Changing a Nanobody Against EcmrR

EcmrR is a bacterial transcriptional regulator. The site considered here spans a helix, neighbouring strands and loops, and the end of the chain shown.

Target sequence: SMLYQAALKEIPECIVYSKRFIVPDFSSYIKLIPPIGQEVMKANPGLTLTTPAYCFTLYHDKEYKEKNMDVEFCEAVNDFGKNEGNIIFQVIPAITAVTVIHKGPYDSLRNAYIYLMQWVEDNGYLLTNSPRESYIDGIWNKQDSAEWMTEIQFPVEKV

Starting nanobody (VHH) sequence: QVQLQESGGGLVQPGGSLRLSCAASGFTLSNYVVSWVRQAPGEGREWVSSIMGTIGLAYYDDSVKGRFTIARDNVKNTLYLLMDSLKSDDTAVYYCTTTARGEGEKELQRVWGQGTQVTVSS

A model of the two together, with the target as the first chain:
Amino acid sequence: SMLYQAALKEIPECIVYSKRFIVPDFSSYIKLIPPIGQEVMKANPGLTLTTPAYCFTLYHDKEYKEKNMDVEFCEAVNDFGKNEGNIIFQVIPAITAVTVIHKGPYDSLRNAYIYLMQWVEDNGYLLTNSPRESYIDGIWNKQDSAEWMTEIQFPVEKV
Amino acid sequence: QVQLQESGGGLVQPGGSLRLSCAASGFTLSNYVVSWVRQAPGEGREWVSSIMGTIGLAYYDDSVKGRFTIARDNVKNTLYLLMDSLKSDDTAVYYCTTTARGEGEKELQRVWGQGTQVTVSS
Repeated sequence: SMLYQAALKEIPECIVYSKRFIVPDFSSYIKLIPPIGQEVMKANPGLTLTTPAYCFTLYHDKEYKEKNMDVEFCEAVNDFGKNEGNIIFQVIPAITAVTVIHKGPYDSLRNAYIYLMQWVEDNGYLLTNSPRESYIDGIWNKQDSAEWMTEIQFPVEKV
Repeated sequence: QVQLQESGGGLVQPGGSLRLSCAASGFTLSNYVVSWVRQAPGEGREWVSSIMGTIGLAYYDDSVKGRFTIARDNVKNTLYLLMDSLKSDDTAVYYCTTTARGEGEKELQRVWGQGTQVTVSS
């Protein structure tokens, strides 16, 4: 079985471009992501991504689910740009997060969320905002899905 | 001092509904992950649902998704499980549980209620 190891980290405030969707499932959603970046960069030719890159999905549902999801894709940039249609710029606050790396395909990501829920219970932390699902390696840079890496980040404070 | 007390169980026909309650005392429920767990006769304990965080993020086992709803009332310091479309496989003693510390205590401890029986039978 997958062995997760939790780590606490500070994630700084960032400016993002973002777009929110209601999607039937994750596979439908992931196809919508590359056009977001293309569209926002076309409208904002001087826009640059942060170094290191940082992108993530926010899930807006109050229930963990894998169908009919209310999702928001976010990617960190160095400065505000001009909104383009439903793509907006906003500030995402700094957080203390407990995190795990999920290595492999996305269909078992649920296990990472359950692990972190158990970790916060066992260690006396309170989830303070929506989890962030951050894509480190995926189809764009690793052909073998066993090599994909996704970091799940729970914003927390000690109780 | 830290206590959980379940209520609301009973006998119901398949397809029926029940609302379970879990009253908490000695700690603030909304500060902790709080869960429903069930145990059928001769079986181990099975996780059903949890709720956590200031936003009330809910998680469900696949066997109950779409049929059960977890909720909490922060004013009454009470956890609920709304069960719809009940099946015979849902027959069990239902417990609420959390890992919490009492007011003024430093150490976390696992807290269990005494359980409430749910029986789904025609």

All structures and all shifts in binding described here are computed predictions, unconfirmed by measurement. Numbering runs sequentially along each chain and follows no antibody scheme. Residues belong to the binder unless marked as the target's. Each mutant is made from, and compared with, the incumbent, meaning the best design so far.

1. What do V33Y, G56Q and A58T do together? V33 in CDR1 rests against target M117 and E121. In CDR2, G56 grazes target K62, and A58 forms backbone hydrogen bonds with target K62 and Y64. Result: The mutant is far inferior by the score. It cannot be placed reliably on the target. Tyrosine may crowd the helix, but no single change can be blamed.

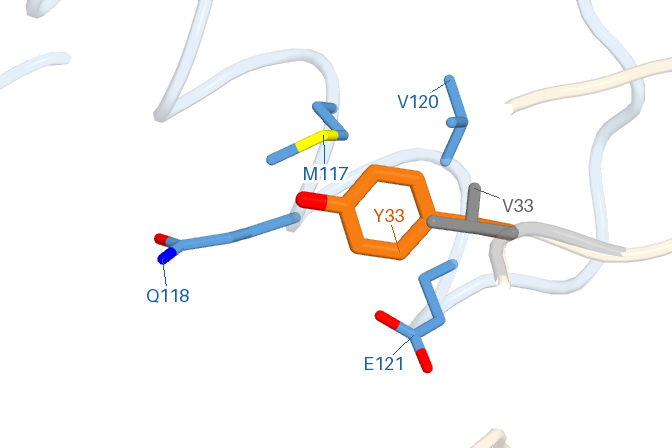
V33Y overlaid on the earlier pose near target M117 and E121, with the old side chain gray, the new one orange and target residues blue. Here and below, any dashes link polar atoms that lie close in one sampled model; the description keeps to bonds found in a majority of the models.

2. How do S30F, T98H and R110H fare? S30 brushes target L126, while in CDR3, T98 brushes target E121 and R110 forms a salt bridge with it. Result: By the score, this mutant is far inferior. Its binding geometry is uncertain. Histidine is short and mostly neutral, so losing the salt bridge is one plausible cause.

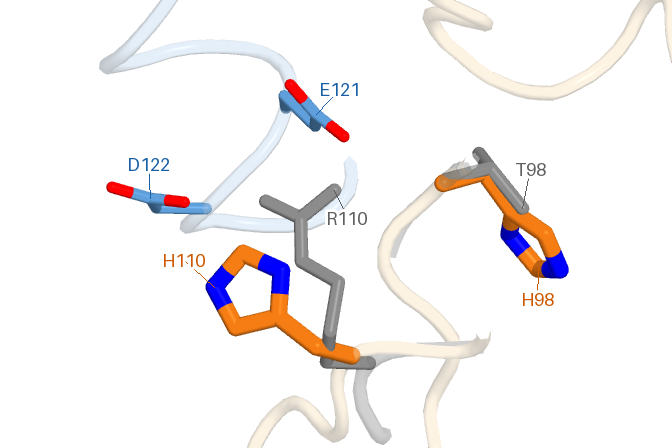
R110H and T98H overlaid on the earlier pose beside target E121 and D122.

3. What follows from S30D, V33L and Y59V? S30 lightly touches target L126, V33 meets target M117 and E121, and Y59 in CDR2 lies against target Y64, Y113 and M117. Result: The combination is far inferior by the score. No dependable complex emerges. Reshaping two contacts with target M117 at once may spoil the fit.

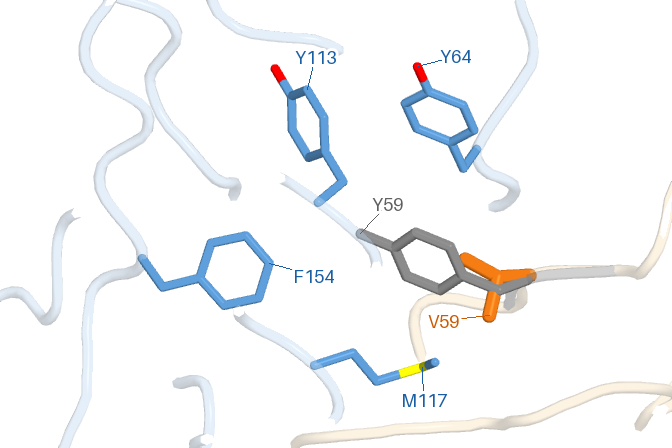
Y59V overlaid on the earlier pose among target Y64, Y113, M117 and F154.

4. What about L29I, N31D and T99K? In CDR1, L29 has no lasting target contact and N31 touches target V159. T99 in CDR3 contacts target E121 and hydrogen-bonds to it through its own backbone. Result: The mutant is superior by the score and becomes the incumbent, carrying all three changes forward. I29 still makes no lasting contact, and D31 still touches target V159. K99 stays against target E121, losing the hydrogen bond but gaining a salt bridge to target D122. That charge pairing may explain the gain, though it is not tested alone.

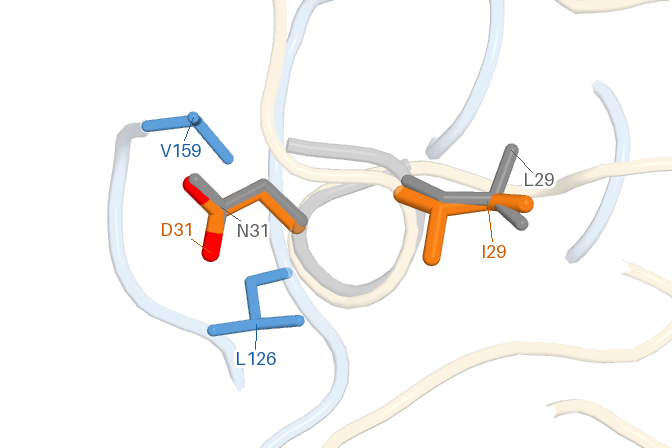
N31D and L29I, shown with target L126 and V159.

5. What does Y32L do? Y32 in CDR1 leans on target V159. Result: It is inferior by the score. L32 only grazes target L126, and D31 shifts from target V159 to target L126. T54 loses its contact with target L126, and D62 its salt bridge with target R110. The aromatic ring may help seat CDR1, with effects across the interface.

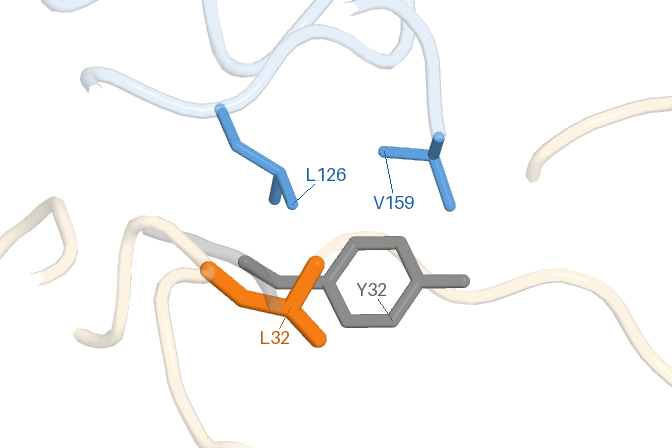
Y32L beside target L126 and V159.

6. How does V33M compare? V33 sits against target M117 and E121. Result: Methionine is inferior by the score. It keeps both contacts, while M52 gains target V120 and S50 loses target M117. A longer side chain may disturb its neighbours' packing on the helix, though the contacts give no decisive reason.

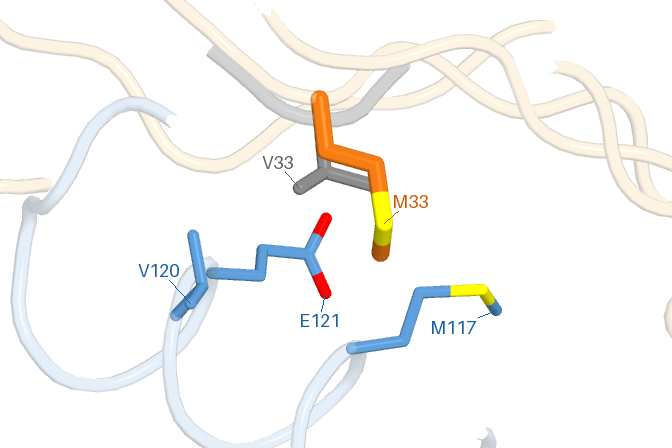
V33M beside target M117, V120 and E121.

7. What happens with R110H alone? Binder R110 pairs with the negative charge of target E121. Result: This single change is far inferior by the score. H110 has no persistent contact with the target, which points to the lost salt bridge as the likely cost.

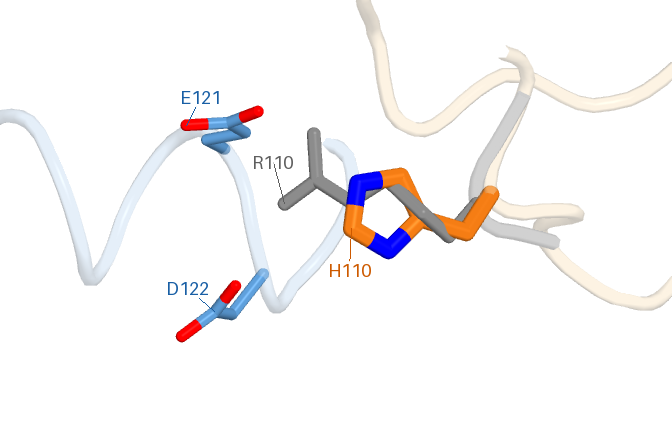
R110H near target E121 and D122.

8. What is the effect of K99D? K99 touches target E121 and forms a salt bridge with target D122. Result: By the score, aspartate is far inferior. The binder cannot be positioned with confidence. A negative charge facing two acidic residues probably replaces attraction with repulsion.

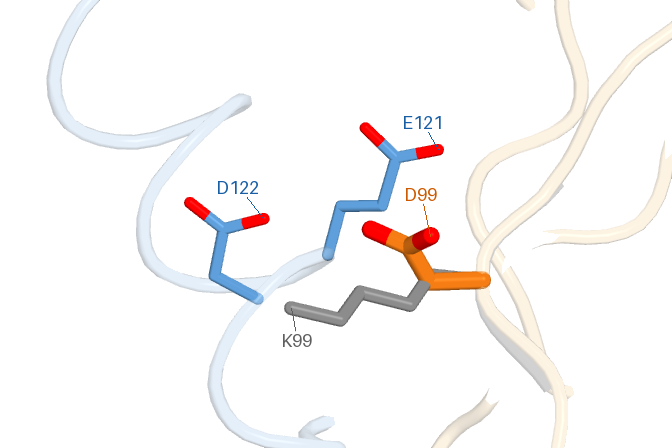
K99D overlaid on the earlier pose near target E121 and D122.

9. How do S30P, Y32W and V33N act together? S30 skims target L126, Y32 touches target V159, and V33 contacts target M117 and E121. Result: The mutant is far inferior by the score. P30 has no stable contact, W32 touches target E121 and V159, and N33 hydrogen-bonds to target E121 but leaves target M117. D31, S50 and M52 lose target V159, M117 and F154, respectively. The new contacts apparently fail to repay the lost nonpolar packing, although the changes cannot be judged separately.

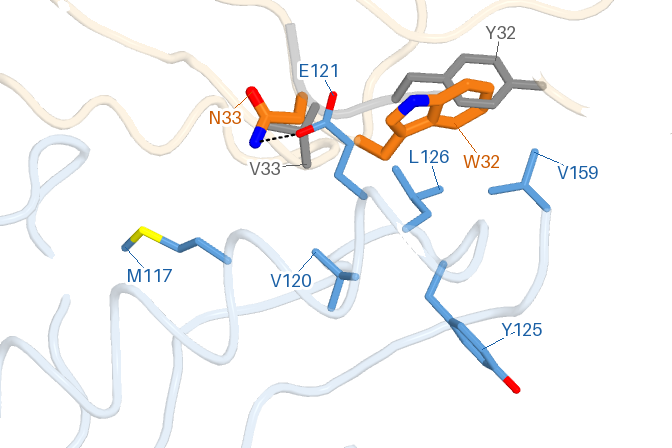
V33N and Y32W with target M117, E121 and V159.

10. What does R110N bring? Binder R110 supplies the salt bridge to target E121. Result: Asparagine is far inferior by the score. N110 makes no sustained target contact. It is polar, but probably too short to reach, and it has no charge to offer.

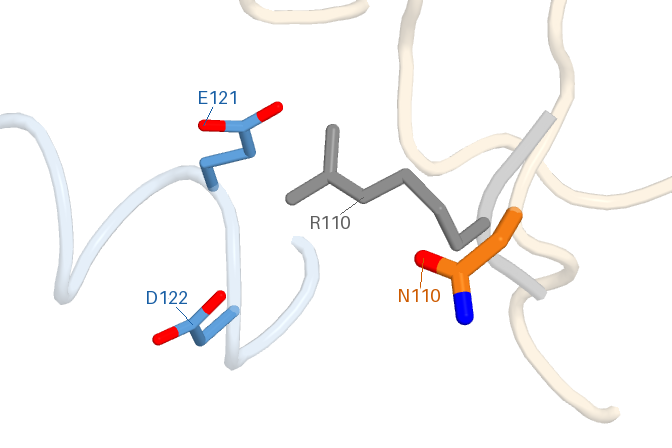
R110N near target E121 and D122.

11. How does R110K fare? The arginine being replaced forms an ion pair with target E121. Result: Lysine is inferior by the score, though less severely than histidine or asparagine. K110 keeps the salt bridge, while V33 loses target M117. Charge seems to be only part of the requirement, and arginine's reach and flat, hydrogen-bonding tip may supply the rest.

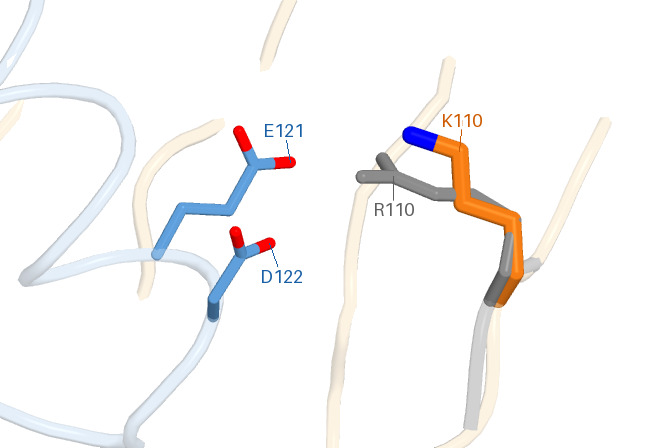
R110K near target E121 and D122.

12. What comes of S50D, Y59F and R110Y? S50 in CDR2 touches target M117, Y59 touches target Y64 and M117, and R110 pairs with target E121. Result: Together they are far inferior by the score. D50 keeps its contact but puts negative charge near target E121. F59 contacts target Y64, Y113 and M117. Y110 hydrogen-bonds to target D122, K99 trades its salt bridge for a hydrogen bond to that residue's backbone, and V33 loses target M117. Two lost salt bridges and added repulsion are the likely explanation.

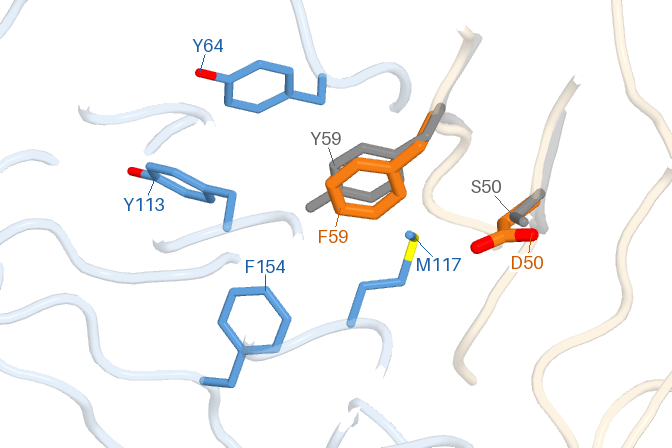
Y59F and S50D among target Y64, Y113, M117 and F154.

13. What does R101K do? R101 in CDR3 hydrogen-bonds to the backbone of target V159. Result: The mutant is about level by the score, so the incumbent stays. K101 makes the same bond, suggesting that either basic side chain serves here.

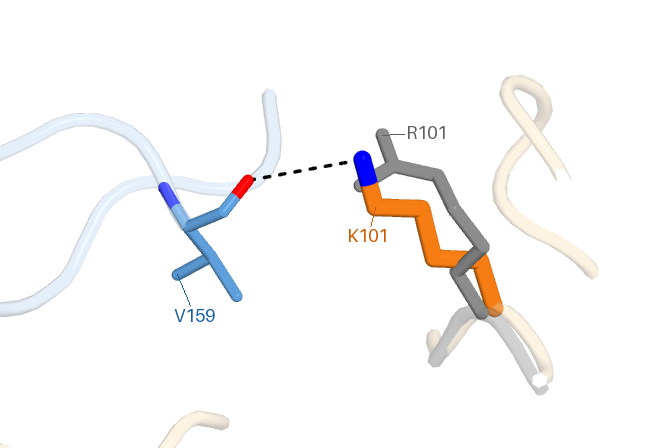
R101K beside target V159.

14. How do the CDR2 changes G53D, T54V and G56R compare? G53 brushes target L126 and L127, and G56 brushes target K62. T54 rests on target L126, pairs backbone to backbone with target L127, and hydrogen-bonds to the backbone of target T128. Result: By the score, the mutant is far inferior. No reliable placement is found. The loop may need its glycines to turn or fit, but their role is not isolated.

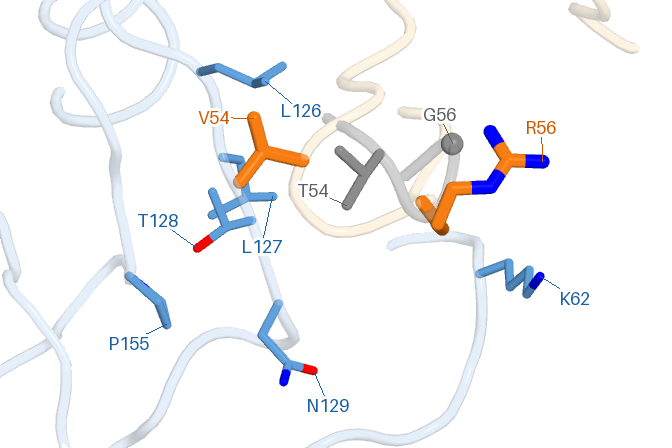
T54V and G56R overlaid on the earlier pose near target K62, L126, L127 and T128.

15. What about M52V, T54R and Y59I? M52 in CDR2 contacts target M117, L127 and F154, T54 lies along target L126 to T128, and Y59 meets target Y64 and M117. Result: The mutant is roughly equal by the score and is not carried forward. V52 loses target F154, I59 loses target Y64, and R54 loses the bond to target T128 while keeping its other contacts. Framework W47 gains target M117, whereas D31 loses target V159 and L108 loses target G124. Preserved backbone pairing and nonpolar cover of target M117 may explain the tolerance.

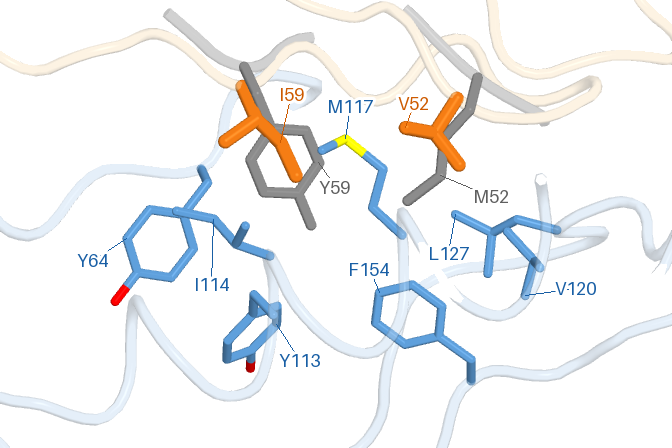
Y59I and M52V with target Y64, M117, L127 and F154.

16. What is the effect of I55E? I55 in CDR2 lies against target N129. Result: The mutant is superior by the score and becomes the incumbent. E55 gives up that contact and only grazes target K62. Glutamate may suit an exposed position near a lysine, but so faint a contact does not establish the cause.

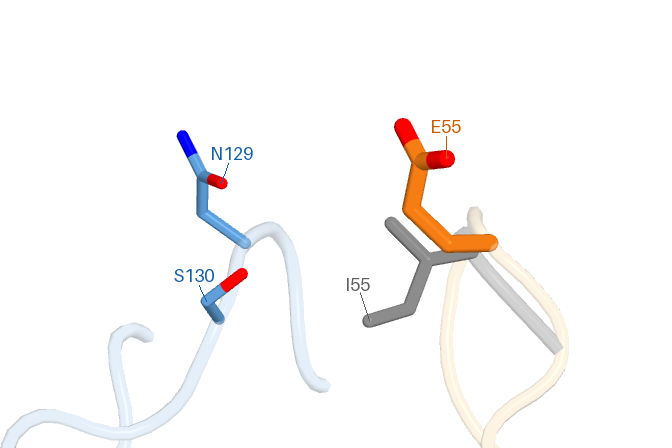
I55E beside target N129 and S130.

The best design overall is mutant 16, which carries L29I, N31D, I55E and T99K. It is far superior to the start by the score, and its interface is predicted with confidence.

Final sequence: QVQLQESGGGLVQPGGSLRLSCAASGFTISDYVVSWVRQAPGEGREWVSSIMGTEGLAYYDDSVKGRFTIARDNVKNTLYLLMDSLKSDDTAVYYCTTKARGEGEKELQRVWGQGTQVTVSS

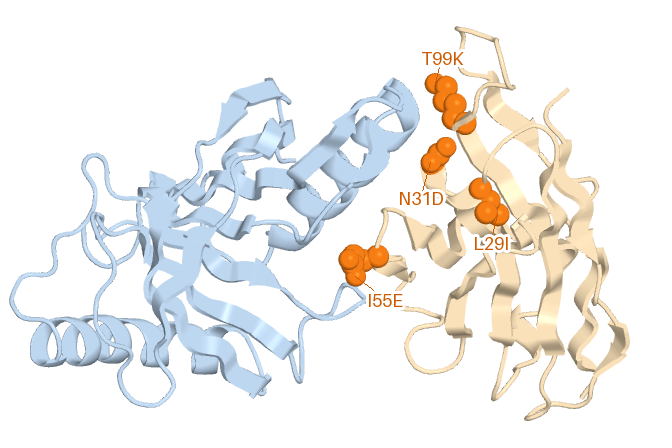
The whole final complex, with the target pale blue, the binder pale orange and side chains that differ from the start as orange spheres.

For this target, the predictions favor positive charge in CDR3 facing the acidic pair on the helix: R110 for target E121 and K99 for target D122. Arginine is preferred over every replacement tried at binder position 110, whereas position 101 accepts arginine or lysine.

They also favor close packing around target M117, supplied by compact V33, small S50 and largely nonpolar side chains at positions 52 and 59, where some variation is tolerated. CDR2 adds backbone hydrogen bonds from position 54 to target L127 and from A58 to target K62 and Y64. Toward the edges, tyrosine is preferred to leucine at position 32, against target V159, and glutamate to isoleucine at position 55.

The predictions argue against an acid at position 99, a neutral residue at 110 and a longer side chain at 33. An acid at position 50, a polar residue at 33 and replacement of the CDR2 glycines also look risky, although that evidence comes only from combined changes.